Target, a multi-ubiquitin domain-containing protein from an unclassified Rhizobium: MTETGTANEHGNEKEQAMTRHLENADGQGQILIGERLSPVAYQVSVEEIDGRYQASVSLHAPRDWLLKQGFKSRATLILANGDRTDVGHDGPVDIGDNVSVILSGAPQSFDDQASLVEKFPELKLGEA

Starting binder, a 120-residue nanobody: QVQLQESGGGLVQAGGSLRLSCAASGSTFSRYIMGWYRQAPGKQRELLASIYSNGVAFYADSVKDRFTISRDNAKNTVYLQINSLKPEDTAVYYCNSILFLGPFVYEEYWGQGTQVTVSS

Structure prediction before any mutation:
Amino acid sequence: MTETGTANEHGNEKEQAMTRHLENADGQGQILIGERLSPVAYQVSVEEIDGRYQASVSLHAPRDWLLKQGFKSRATLILANGDRTDVGHDGPVDIGDNVSVILSGAPQSFDDQASLVEKFPELKLGEA
Amino acid sequence: QVQLQESGGGLVQAGGSLRLSCAASGSTFSRYIMGWYRQAPGKQRELLASIYSNGVAFYADSVKDRFTISRDNAKNTVYLQINSLKPEDTAVYYCNSILFLGPFVYEEYWGQGTQVTVSS
Repeated sequence: MTETGTANEHGNEKEQAMTRHLENADGQGQILIGERLSPVAYQVSVEEIDGRYQASVSLHAPRDWLLKQGFKSRATLILANGDRTDVGHDGPVDIGDNVSVILSGAPQSFDDQASLVEKFPELKLGEA
Repeated sequence: QVQLQESGGGLVQAGGSLRLSCAASGSTFSRYIMGWYRQAPGKQRELLASIYSNGVAFYADSVKDRFTISRDNAKNTVYLQINSLKPEDTAVYYCNSILFLGPFVYEEYWGQGTQVTVSS
């Protein structure tokens, strides 16, 4: 009688999405904290998941700079194409946090590269 | 340490133009994001335009067809051309520079401001 209890080779592979990282790109935008708008740079990370695309935005910002702007936990990022998206940090940022903080937006899904590049013109993929 | 000095403000008639300058002293000007803000009496300071180290420019919707930002890295100077001025453009105009040197270090500097007054 052969091994029972694990379908290690194929069962585990069926439970995972086929994910492939495609590109990281830098974007130039602005962050709105309350009514104050400030220029920032952000990063776009693009994954291909089961033939579709997912883009995530993030930026690093120094804690002291964020607190000086009045940041609590969420802000609006204005992307290079002018669209607005929410970015945030888990919980409030205060004196006890790290020197640098990552603000992240929710992943956004796209069915094709054309719509992806329209949202994020800073990407190089889809040029063919 | 960076010091920013604005110039070019003054009194101008509605419909006129001004060119604001901001001279920066100090090191690596070309790596800074440069920006222009304004603050009218009783209002919050608002970002008008910024120009990134790679030369990309941003403009607030309120001024996008009337204002032009540019930079001259050889002279460590950023400019704001402001055209078709209206009385509501009356404000103190501030130059700003910001640099993030990685996740733990940033530099931000403000000028002292230059007054622009637009008469009707």

The site is mostly strand, with target W65 contributing from a helix. Binder CDR2, helped by CDR1 and the framework, covers target Q28 to Q30, L37 and P39, while CDR3 reaches target P62, W65, V99 and S100. Numbering runs sequentially along each chain and follows no antibody scheme.

All structures and binding effects here are computed predictions, not measurements. Every change is made in the binder, and each trial is compared with the baseline, the best design up to that point.

Trial 1 is I98->W + P103->I, both in CDR3. The predicted effect on binding, judged against the baseline, is a large reduction. In the baseline, I98 rests against target W65, and the backbone of P103 hydrogen bonds to target S100. The variant has no reliable pose, so its contacts are unknown. Tryptophan may crowd W65, or losing the rigid proline may loosen the loop; the pair cannot separate these explanations.

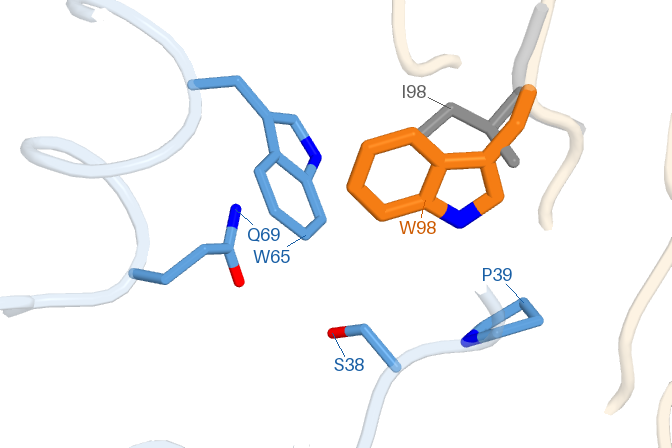
I98->W overlaid on the baseline pose near target P39 and W65, with the old side chain gray, the new one orange and target residues blue. These views use one predicted model apiece and draw its polar contacts as dashes; some don't hold up in repeat predictions, and the text doesn't count them.

Trial 2 moves to CDR2. The S50->G + N54->M variant is predicted to bind much less tightly than the baseline. S50 ordinarily sits against target P39, and N54 hydrogen bonds to target Q28. Glycine removes a side chain altogether, and methionine cannot reproduce the amide's hydrogen bonding. Either could matter, but the model settles on no clear complex.

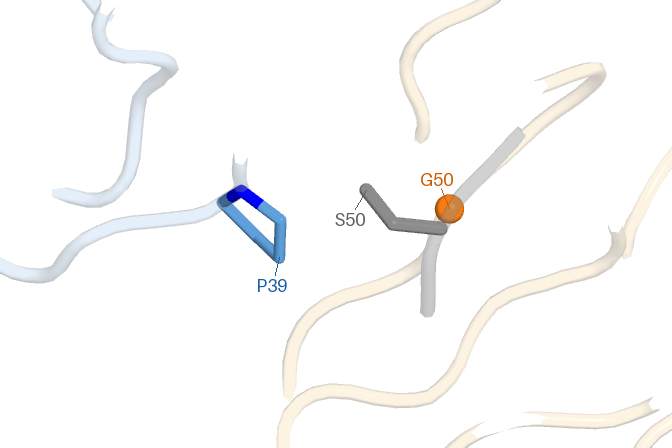
S50->G beside target P39.

In trial 3, introducing F58->V + Y106->V is expected to lower binding sharply. F58 in CDR2 covers target Q30 and L37, and Y106 in CDR3 covers target P62 and W65. Valine is hydrophobic but has much less reach than either ring. Shrinking both at once may cost too much packing, though the pose is uncertain and neither change is tested alone. The starting design remains the baseline.

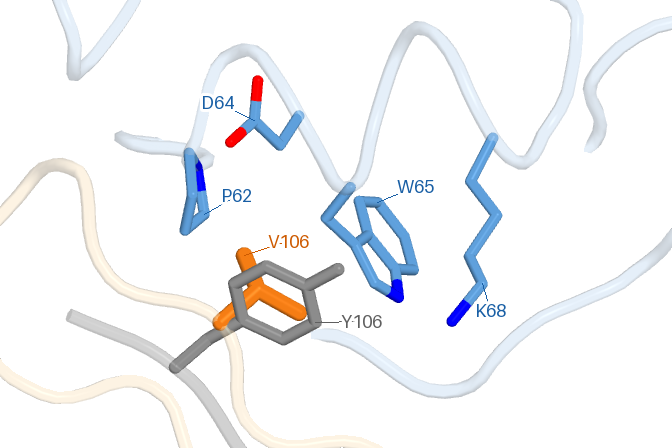
Y106->V overlaid on the baseline pose near target P62 and W65.

Trial 4 is I98->R + P103->I, which, from what the model says, likely diminishes binding. A long, charged side chain replaces the isoleucine against target W65, and the proline bonded to target S100 is again removed. With the same change at 103, arginine at 98 fares less poorly than tryptophan did. No dependable pose emerges to explain the difference.

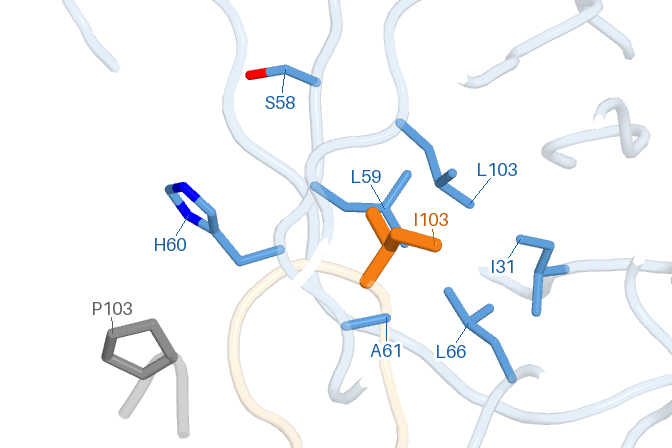
P103->I overlaid on the baseline pose near target S58, L59 and H60.

Trial 5 is F58->H + F104->L. Its computed effect on binding is a steep reduction. Histidine puts a smaller, more polar ring where F58 meets target Q30 and L37, and leucine replaces the CDR3 ring lying on target V99 and S100. Less hydrophobic surface is a plausible cause, but the variant cannot be placed with confidence.

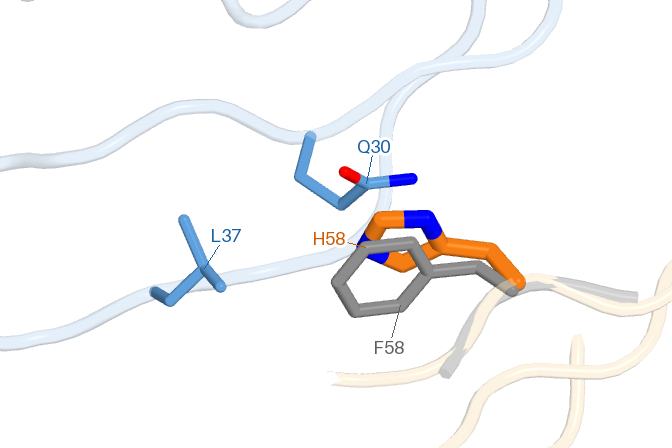
F58->H overlaid on the baseline pose near target Q30 and L37.

In trial 6, the Y52->T + Y106->T variant should, by prediction, bind far less tightly than the baseline. Y52 is central to CDR2: it lies against target Q28 and P39 and hydrogen bonds to Q30 and the G29 backbone. Threonine keeps a hydroxyl but holds it much closer to the main chain, probably out of reach of those partners. The ring over target P62 and W65 is lost too, and no trustworthy pose results.

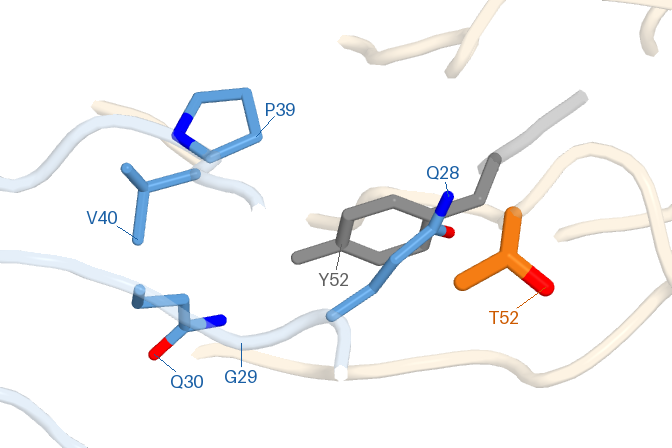
Y52->T among target Q28, G29, Q30 and P39.

In trial 7, introducing F100->H alone is predicted to lower binding greatly. In this baseline, F100 in CDR3 lies against target P62 and W65, a largely nonpolar surface that suits a phenyl ring. Histidine may be a poorer partner for that patch in this setting, although the model gives no firm arrangement to check the idea against.

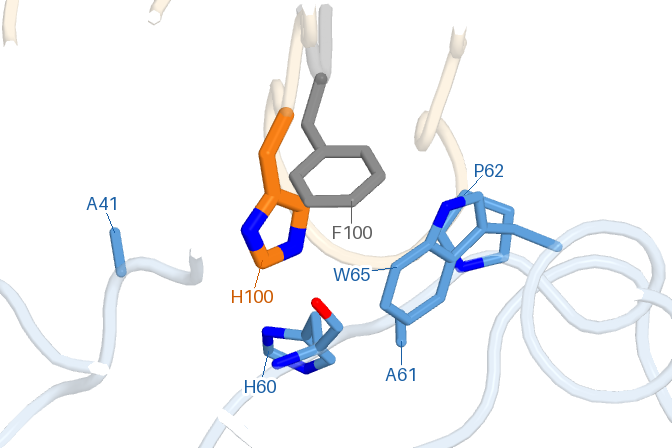
F100->H overlaid on the baseline pose near target A41, H60, P62 and W65.

Trial 8 is S50->N, which the model says likely diminishes binding by a wide margin. Serine fits against target P39, whereas asparagine brings a larger amide to a proline ring that offers it no hydrogen bond. The variant's placement is unresolved. Together with the glycine in trial 2, this suggests a spot suited to a small side chain, though only asparagine is tested alone.

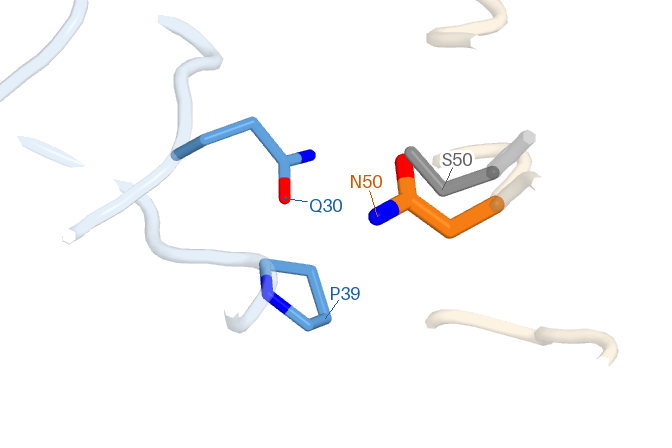
S50->N beside target Q30 and P39.

Trial 9 is Y52->V. The modelled effect, judged against the baseline, is a reduction in binding. Valine has no hydroxyl for target G29 and Q30 and little reach for spanning Q28 and P39. Its actual contacts are uncertain, but this single change shows that the prediction depends on the tyrosine.

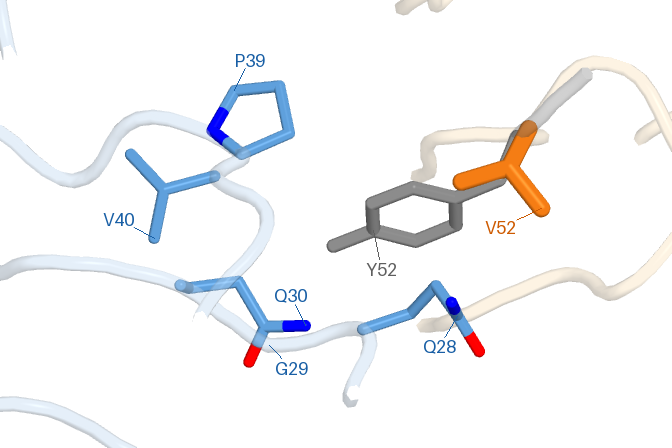
Y52->V overlaid on the baseline pose near target Q28, G29, Q30 and P39.

In trial 10, the Y52->L + P103->M variant is expected to bind much more weakly than the baseline. Leucine offers more bulk than valine toward target P39, but its side chain still cannot hydrogen bond to target G29 or Q30. Methionine also relaxes the CDR3 backbone near target S100. With no convincing pose, the loss cannot be divided between them.

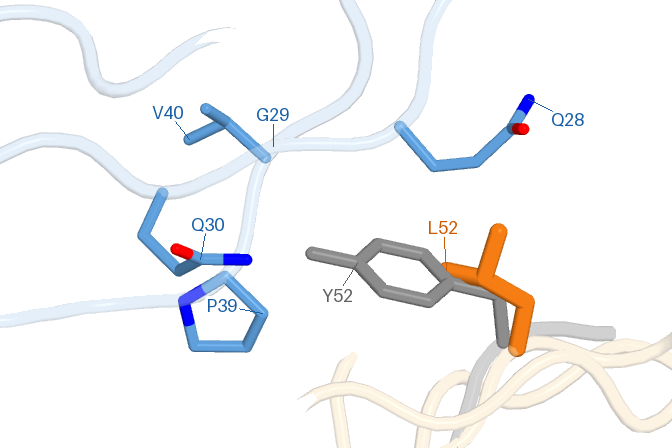
Y52->L overlaid on the baseline pose near target Q28, G29, Q30 and P39.

In trial 11, introducing Y52->H is computed to lower binding substantially. Histidine is aromatic and can hydrogen bond, yet it is shorter than tyrosine and its polar atoms point elsewhere. Again the complex is poorly defined. Taken with threonine, valine and leucine, the result suggests that target Q28 to Q30 and P39 need tyrosine's particular combination of ring, length and terminal hydroxyl.

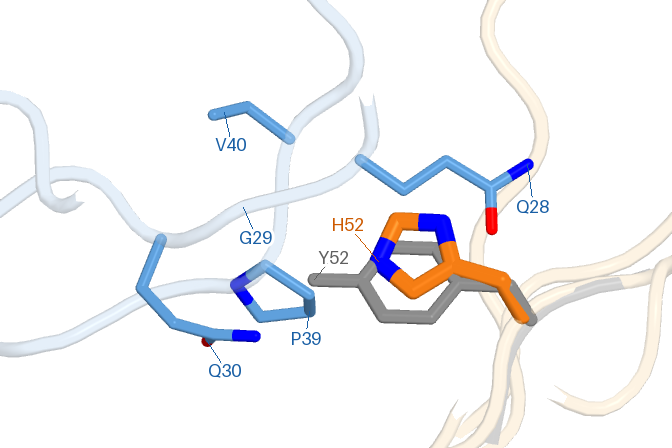
Y52->H among target Q28, G29, Q30 and P39.

Trial 12 is F100->I + Y106->H, and according to the model it likely diminishes binding severely. Both original rings lie on target P62 and W65. One becomes a branched aliphatic group and the other a smaller polar ring, which may leave that patch poorly covered. No reliable structure confirms this.

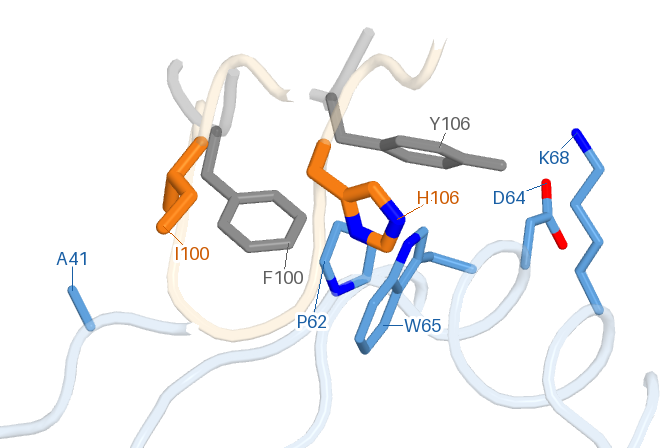
F100->I + Y106->H overlaid on the baseline pose near target A41, P62 and W65.

Trial 13 is S50->N + F58->Y. The predicted effect on binding is a large reduction, with no settled pose. Tyrosine adds a hydroxyl to the ring over target Q30 and L37, while asparagine again replaces the serine at target P39. Since S50->N alone has a similar outcome, little can be learned about tyrosine at 58. The baseline is still the starting design.

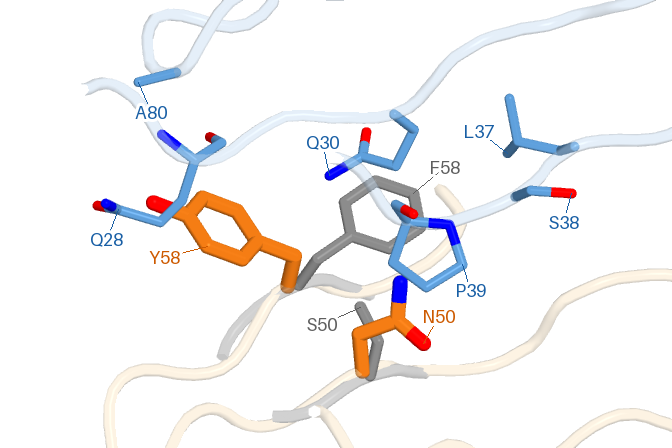
S50->N + F58->Y overlaid on the baseline pose near target Q30, L37 and P39.

In trial 14, the F58->W + Y106->F variant is predicted to bind much more tightly than the baseline. W58 keeps the packing on target Q30 and L37 and adds a hydrogen bond to Q30. An indole suits this mixed surface, offering a broad face to the leucine and an NH to the glutamine. F106 stays on target P62 and W65 without the hydroxyl, and binder I33 in CDR1 picks up target V40. The new hydrogen bond is a plausible contributor, but neither change is isolated. Both are carried into the new baseline.

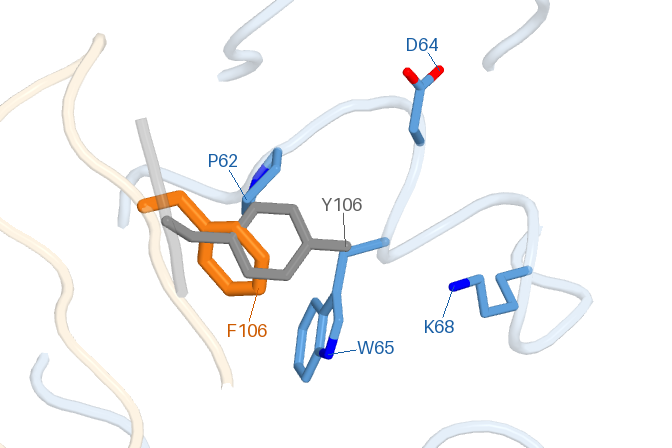
Y106->F near target P62, D64, W65 and K68.

In trial 15, introducing F100->H is expected to raise binding. In the current baseline, F100 touches target V40 and W65. H100 keeps V40, trades W65 for A41, and hydrogen bonds to the backbones of target A41 and H60. Its ring nitrogens can presumably satisfy strand backbone groups that a phenyl ring cannot.

The same change is strongly unfavorable in trial 7, so its value depends on the background. W58 and F106 may hold the binder where histidine can reach these partners. H100 joins the baseline.

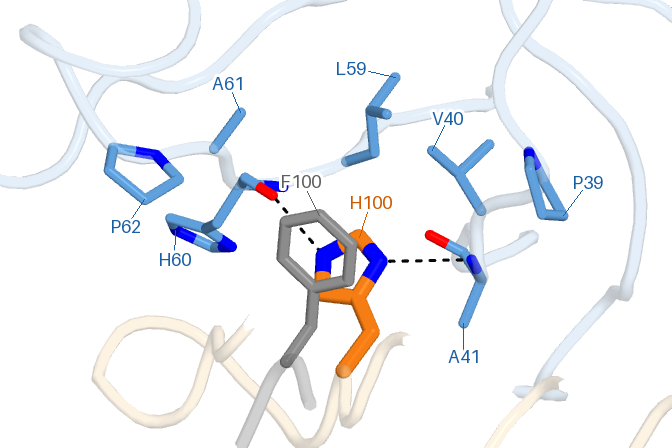
F100->H near target V40, A41 and H60.

Trial 16 is P103->H + F106->V, which, from what the model says, likely enhances binding. P103 had rested on target H60, with a backbone hydrogen bond to target S100. H103 instead lies against target Y42, Q43 and L59 and pairs backbone to backbone with H60. V106 only grazes target P62, giving up the ring's contact with W65.

The neighbors rearrange too. Binder V105 gains its own backbone pairing with target H60, binder F104 settles against that residue, and framework Y37 gains a hydrogen bond to target R36. Binder H100 loses its bond to H60, and binder L47 leaves target S38.

Removing proline frees a backbone NH and may let CDR3 align with the target strand. Yet isoleucine and methionine at 103, like valine at 106, appear earlier in unfavorable pairs, so the gain can be assigned only to this combination on this background. Both changes are kept.

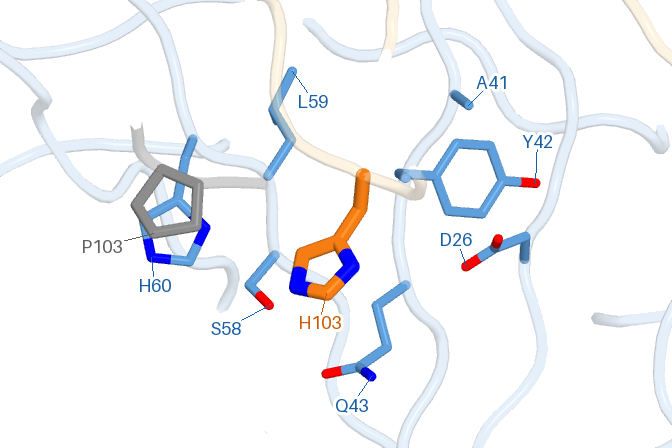
P103->H near target Y42, Q43, L59 and H60, with the earlier binder overlaid on the variant's pose.

The best design overall comes from trial 16 and differs from the start by F58->W + F100->H + P103->H + Y106->V. Its modelled interface is confident, and it is predicted to bind far better than the starting design.

Final binder: QVQLQESGGGLVQAGGSLRLSCAASGSTFSRYIMGWYRQAPGKQRELLASIYSNGVAWYADSVKDRFTISRDNAKNTVYLQINSLKPEDTAVYYCNSILHLGHFVVEEYWGQGTQVTVSS

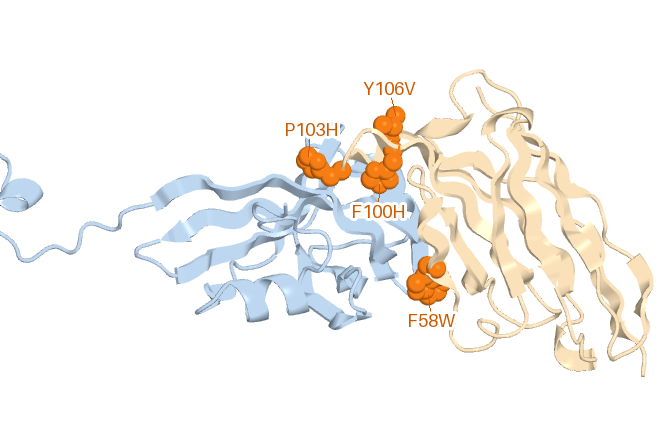
The final complex, with the target pale blue, the binder pale orange and the side chains that differ from the start as orange spheres.

The predictions favor a binder that combines packing with hydrogen bonds along this target's strands. Around target Q28 to Q30, L37 and P39, they favor tyrosine at binder 52, a small serine at 50, asparagine at 54 and a large ring that can donate a hydrogen bond, tryptophan, at 58. Binder I33, L47 and I98 supply hydrophobic cover for target P39.

In CDR3, the favored design has a polar ring, H100, at target V40 and A41, H103 against target Y42, Q43 and L59, and backbone groups at 103 and 105 free to pair with target H60. Binder V105 covers target A61, P62 and W65, so 106 can be small in this arrangement. Target R36 is met by a salt bridge from binder E108, a hydrogen bond from Y37 and packing from W110, although these positions are never varied.

The predictions argue against replacing Y52 or enlarging S50 to asparagine and, less directly because those changes come in pairs, against shrinking the ring at 58 or placing tryptophan or arginine at 98. They also caution against judging a CDR3 change out of context: histidine at 100 is favored only once the changes at 58 and 106 are in place.